Q: What is the target, and where does the binder sit on it?

A: It is large ribosomal subunit protein uL1 from Treponema pallidum. The site is a mostly helical patch with adjoining loops, where glycines, methionines and prolines lie among lysines and arginines. All structures and binding effects here are computed, not measured, and may be mistaken.

Q: The target sequence is: MKRGKKYRAAVARYDRAERFSLDRAVGLLKEVRYASFDETVEVHVSLRLKKNQTVRDTVVLPHRFRAEVRVLVFCKEDRVSEALAAGAAYAGGAEYLEKVKGGWFDFDVVVASPDMMKDVGRLGMVLGRRGLMPNPRTGTVSADLGAAVCELKKGRVEFRADKTGVVHLAVGKTTMDSAQIVENVDVFLSEMDRKKPVDVKAGFVRSISLSSSMGPGIWVVHKSEE

The starting design, an 83-residue minibinder, is: GEKERIRERVEELAEEYEDDYAIIAEFYTEDDDEEKNVEAVEELIRESDDEEEGLTILAIASFAFPEEIMDRLIDVEYERLFG

In silico complex, binder last:
Amino acid sequence: MKRGKKYRAAVARYDRAERFSLDRAVGLLKEVRYASFDETVEVHVSLRLKKNQTVRDTVVLPHRFRAEVRVLVFCKEDRVSEALAAGAAYAGGAEYLEKVKGGWFDFDVVVASPDMMKDVGRLGMVLGRRGLMPNPRTGTVSADLGAAVCELKKGRVEFRADKTGVVHLAVGKTTMDSAQIVENVDVFLSEMDRKKPVDVKAGFVRSISLSSSMGPGIWVVHKSEE
Amino acid sequence: GEKERIRERVEELAEEYEDDYAIIAEFYTEDDDEEKNVEAVEELIRESDDEEEGLTILAIASFAFPEEIMDRLIDVEYERLFG
């Protein structure tokens, strides 16, 4: 289905070729939205990447905008209290392994202590199909369960450039205060710039836009090659 | 036969979940004594509840062990299922 009547009315309210300051772009995005429900705000950053360059990293945004992440921790009995104290929704061993095997998925992310990974591996097909397998690279396999759970509860999110060199990241909800969305975008852009490949010099960012999930894209003024 | 079918399924799973399973496989080789590592995986297979678990363990193991050892592990799964 192509764009509906509400979308067409929204795009008619502004000059789609114009670029706005981040503050104004966020304000305009909130003005042109017409859904009665809360929409996800995404930033889209087009990058100038060579074939040997990749962008993939994580960021913790300062302002939370999603329901708090429900963390399942696989750990030995003596670590359960530690995991729950850090904010895990569930923590344990054999009981939770059996529940997950039986089709229970009332959680969003899995953390595992290293000594549980052989048992967790038995669920490799079950967890793999859902993208829930814990991984040392993402910090979801860790001997420090408290730190791992805390980082996930802070809203650490992954960003990466797609095949065309564009990074897409959710940065807020349309019902958030505009200043919070702006700060999230600013933190993301700063983190991305700090983590860019070492052999990139100028012109790394080609363009920036914002959109809501149902709304039009809005171009943002960015620092050009300086 | 049935062993070859197991082998084919293991290859399919290993290809499908390569990123996850290669990482988990590092936990299958934590001991310096390879025979202890292999025996631990044999026990994981014997403790499996169903075919899906056994195949998953085998697919993970394929990133940790050479074909000769994999034949041995497949024999353990075959015996679990059909012995």

The first candidate changes Leu44 to Glu in binder helix 2. Is binding up, down or flat?

A: Down, by prediction. Leu44 rests against the target's Lys118. Glutamate might seem to suit a lysine, but the leucine probably uses that side chain's hydrocarbon stretch. The candidate has no reliable pose to confirm this. The starting design remains the template, the best so far, on which each replacement is made.

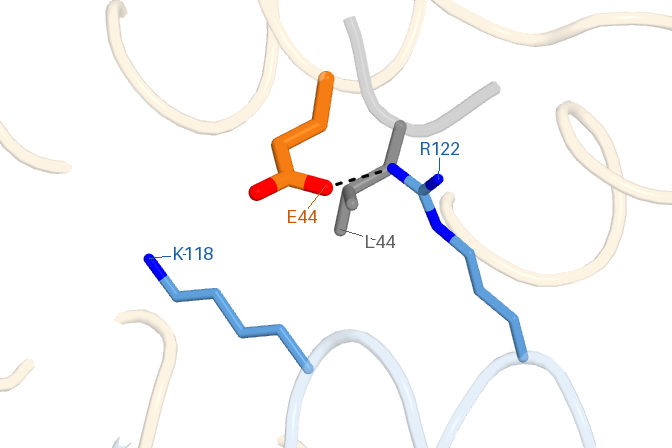
Binder Leu44 to Glu near target Lys118 and Arg122, with the old side chain gray, the new one orange and target residues blue. Here and below, any dashes link polar atoms that lie close in one sampled model; the text goes by what most predictions agree on, which may be fewer bonds.

Q: Does Thr56 to Ser, in binder helix 3, weaken the interaction?

A: No, the modelled interaction tightens. Serine keeps threonine's contact with target Gly124 and adds a hydrogen bond to the backbone of Met125. Glycine leaves the target's backbone exposed, and dropping a methyl group may let the hydroxyl approach it. Nearby, binder Leu55 gains contact with target Met125. Ser56 joins the template.

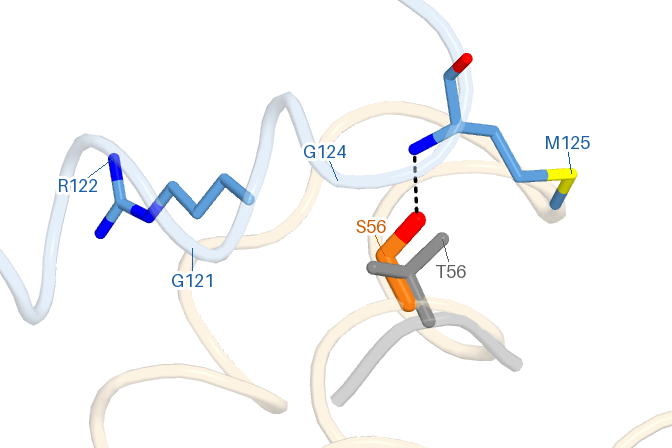
Binder Thr56 to Ser, with target Gly121, Arg122, Gly124 and Met125.

Q: What would you expect Phe27 to Glu, in binder helix 1, to do to binding, if anything?

A: Probably weaken it, according to the prediction. The ring lies against target Pro114, Met117 and Pro136, whereas glutamate keeps only Met117. A charged group seems a poor cover for this nonpolar patch. Phe27 stays.

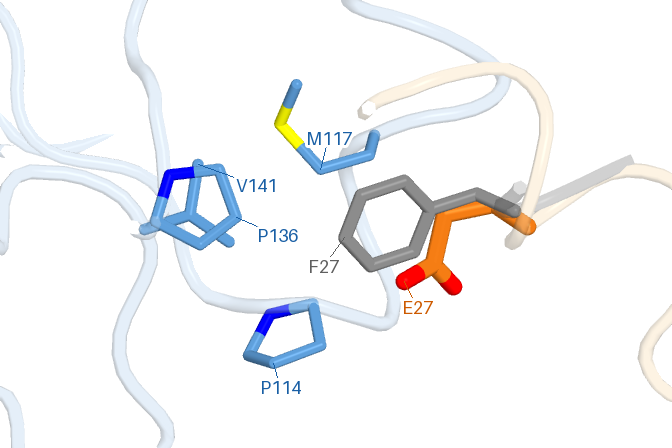
Binder Phe27 to Glu, with target Pro114, Met117, Pro136 and Val141.

Q: Is binding impaired by Ile23 to Ala, in the same helix?

A: Not at all; predicted binding is greatly enhanced. Isoleucine presses on target Pro136, while alanine only grazes the loop from Asn135 to Arg137. The larger side chain may crowd that loop, though the contacts alone do not explain so large a gain. Ala23 is carried forward.

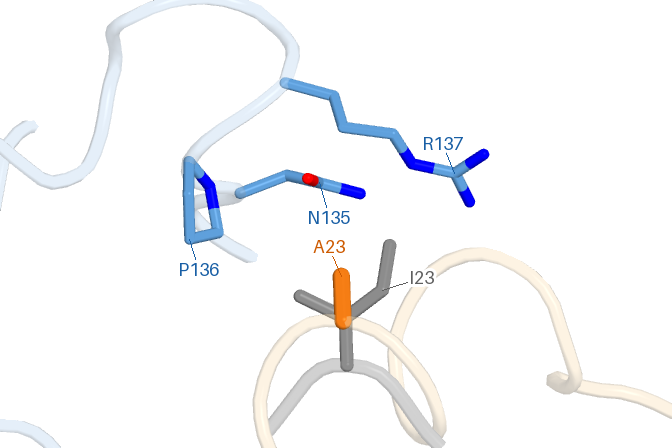
Binder Ile23 to Ala, with target Asn135, Pro136 and Arg137.

Q: True or false: Ile57 to Val, in helix 3, costs the binder some binding.

A: True, and the predicted loss is large. Ile57 leans on target Arg122, and valine is a carbon shorter. This candidate cannot be placed on the target with confidence, so the cause is unclear. The template keeps Ile57.

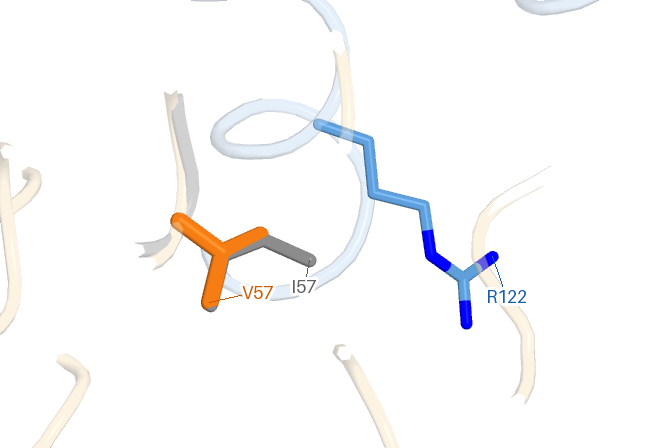
Binder Ile57 to Val beside target Arg122, with the candidate laid onto the earlier design's pose.

Q: Up, down or flat: binding after Tyr21 to Phe, in binder helix 1?

A: Up, as computed. Tyrosine touches target Gly124 and hydrogen-bonds to the backbone there and at Met125. Phenylalanine gives up those bonds but keeps the packing, and binder Tyr17 regains a contact with target Arg129. Burying a hydroxyl means stripping away its water, a cost these bonds may not repay. Phe21 enters the template.

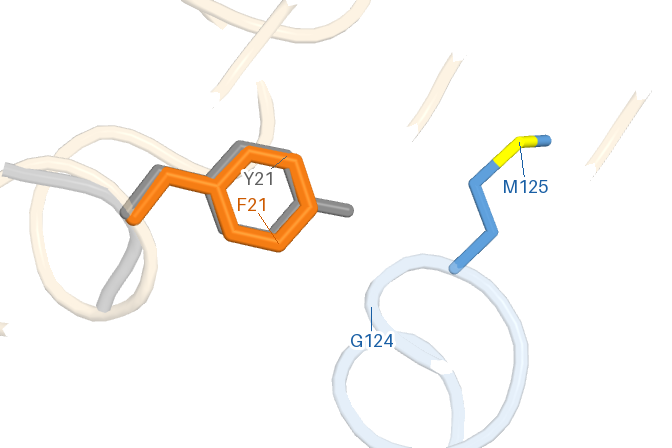
Binder Tyr21 to Phe beside target Gly124 and Met125, with the old binder laid onto the new pose.

Q: On this template, does Ile57 to Val weaken the interaction?

A: No, the predicted interaction is essentially unaffected. Valine reaches target Arg122 as isoleucine does, and binder Ser56 now touches it too, although binder Asp50 loses its salt bridge to target Lys101. Only Phe21 distinguishes this candidate from the earlier valine one, which suggests that tolerance here depends on the rest of the interface. The template is unchanged.

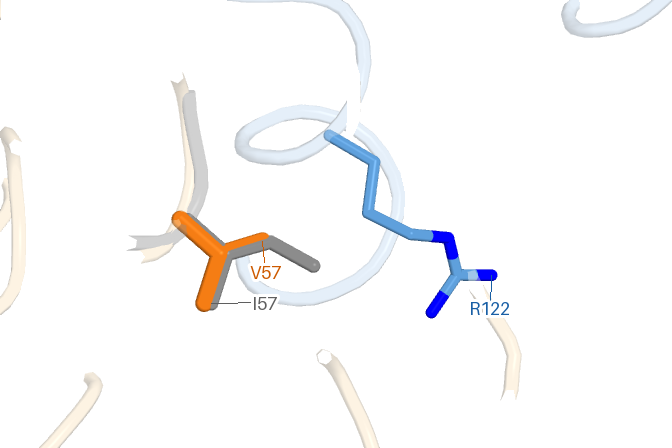
Binder Ile57 to Val, with target Arg122.

Q: What should Ser56 to Asn, in binder helix 3, do to binding strength?

A: It is expected to weaken it. Asparagine retains serine's contacts with target Gly124 and Met125, adds a hydrogen bond to the backbone of Arg122, and packs against Arg122 and Met125. More contacts need not mean a better fit: so close to the target helix, the smallest side chain tried may simply sit best. Ser56 remains.

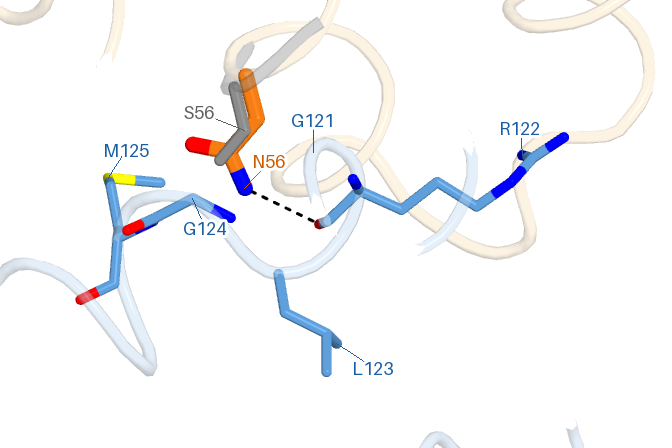
Binder Ser56 to Asn, with target residues Gly121 through Met125.

Q: Is binding impaired by changing the binder's Ile57 to Thr?

A: No, it is predicted to be preserved. The smaller, more polar threonine only brushes target Gly121 and Arg122. Binder Ser56 picks up contact with that arginine, perhaps offsetting the loss of isoleucine's packing. With no gain, Ile57 stays.

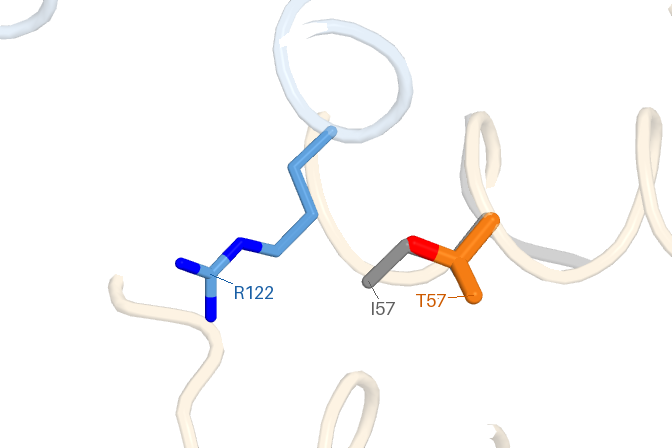
Binder Ile57 to Thr, with target Arg122.

Q: True or false: Ile60 to Leu, in helix 3, costs the binder some binding.

A: True, some computed binding is lost. Both side chains sit against target Gly121, so the contacts do not explain the difference. Isoleucine's branching may better match the surface over the glycine. Ile60 is kept.

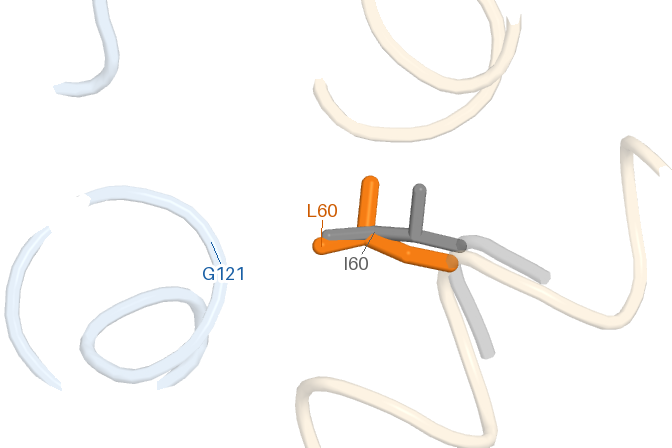
Binder Ile60 to Leu, with target Gly121.

Q: After Ile24 to Asn, in binder helix 1, is binding up, down or flat?

A: Flat, in the prediction. Isoleucine touches target Met117 and Met133. Asparagine keeps Met117 and trades Met133 for a hydrogen bond to the backbone of Pro134, while binder Asp20 gains one to target Asn135. Polar bonds to the loop seem to balance the lost packing. The template retains Ile24.

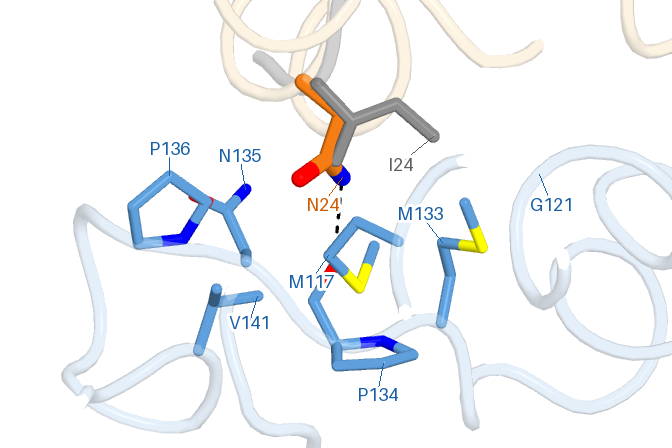
Binder Ile24 to Asn, with target residues including Met117, Met133, Pro134 and Asn135.

Q: Does Phe63 to His, in binder helix 3, weaken the interaction?

A: No, the modelled interaction is about the same. Neither ring makes lasting contact with the target, which probably explains why, despite some shifts in contacts elsewhere. The replacement is not adopted.

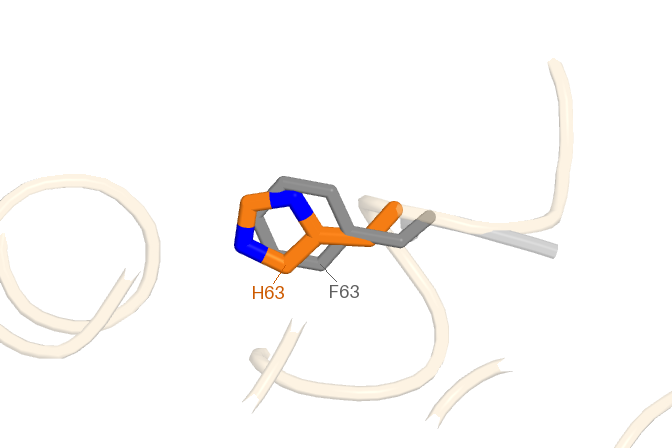
Binder Phe63 to His, with no target residue close enough to be drawn.

Q: What effect, if any, would you expect from Phe27 to Leu, in binder helix 1?

A: Weaker binding is predicted. In this template the ring spans target Pro114, Met117, Pro136 and Val141, but leucine reaches only Met117, as glutamate does. Being nonpolar is apparently not enough, and the patch seems to need the ring's breadth. Phe27 stays.

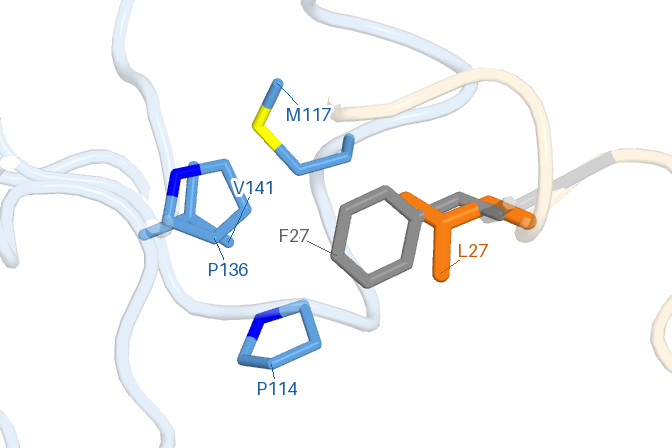
Binder Phe27 to Leu, with target Pro114, Met117, Pro136 and Val141.

Q: Is binding impaired by Tyr28 to Phe, the next position along the binder?

A: No, computed binding holds. Either ring lies against target Lys118, so the hydroxyl appears dispensable. Binder Glu30 gains a salt bridge to that lysine without evident benefit, and the template keeps Tyr28.

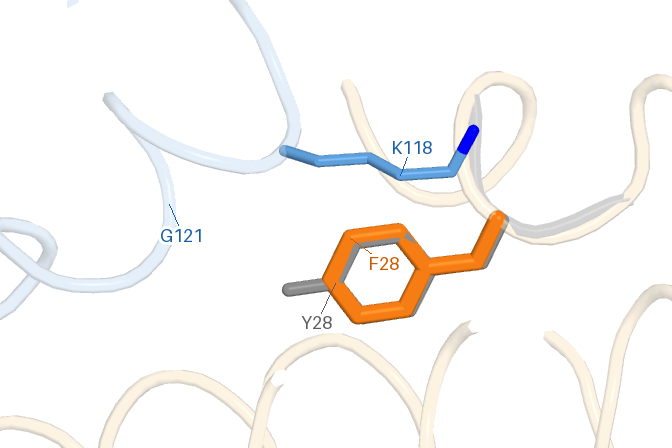
Binder Tyr28 to Phe, with target Lys118 and Gly121.

Q: True or false: Glu2 to Met, early in helix 1, costs the binder some binding.

A: False; binding is predicted to be retained. Neither residue steadily engages the target, so removing the charge probably matters little to the interface. Glu2 remains.

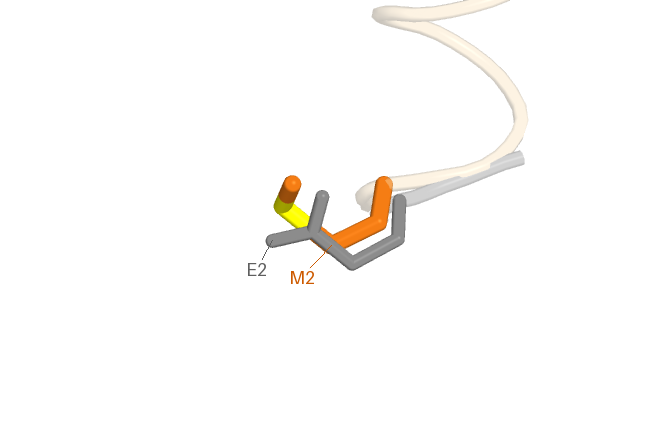
Binder Glu2 to Met, with no target residue near enough to be drawn.

Q: Up, down or flat: binding after Asp49 to Lys, in the loop between binder helices 2 and 3?

A: Flat, as modelled. Aspartate forms a salt bridge with target Lys101 but sits near the like charge of Glu98. Lysine pairs with Glu98 instead. With both charges on offer from the target, swapping partners seems an even trade. Asp49 stays.

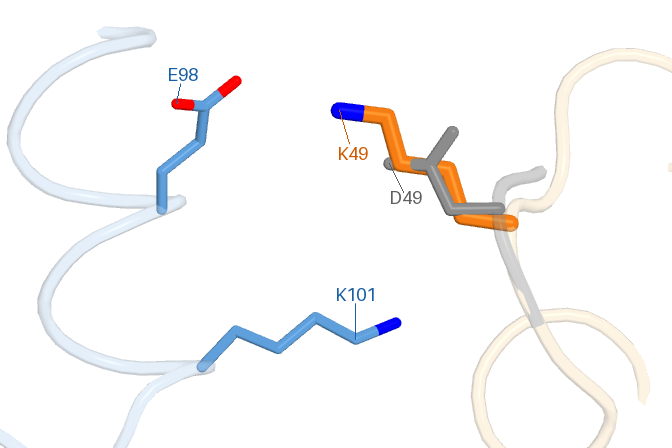
Binder Asp49 to Lys, with target Glu98 and Lys101.

Q: Which candidate is best overall?

A: The one combining Thr56 to Ser, Ile23 to Ala and Tyr21 to Phe. It is predicted to bind far better than the starting design, and its interface is modelled with confidence. Its sequence is: GEKERIRERVEELAEEYEDDFAAIAEFYTEDDDEEKNVEAVEELIRESDDEEEGLSILAIASFAFPEEIMDRLIDVEYERLFG

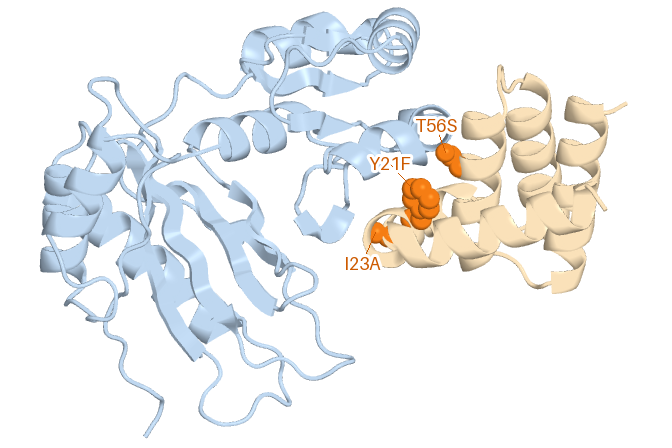
The whole final complex, with the target pale blue, the binder pale orange and side chains that differ from the start as orange spheres.

Q: What does this target want from a binder?

A: The predictions favor a close, largely nonpolar fit. On the binder, that means a broad ring at Phe27 over the proline and methionine patch, Phe21 and Ile60 against the exposed glycines, a small Ala23 beside the target loop, and a compact Ser56 bonding to the backbone. Leu44 and a ring at position 28 lie against target Lys118. Around them, binder Glu47 pairs with target Arg122, binder Glu52 with target Arg129, and binder Asp50 and Glu53 with target Lys101, though no replacement tests these acids directly.

The predictions disfavor glutamate at binder positions 27 and 44, leucine at 27 and 60, and extra bulk at 23 and 56. They tolerate the replacements tried at 2, 24, 28, 49 and 63. Isoleucine is the safer choice at 57, where smaller side chains hold up only in candidates that carry Phe21.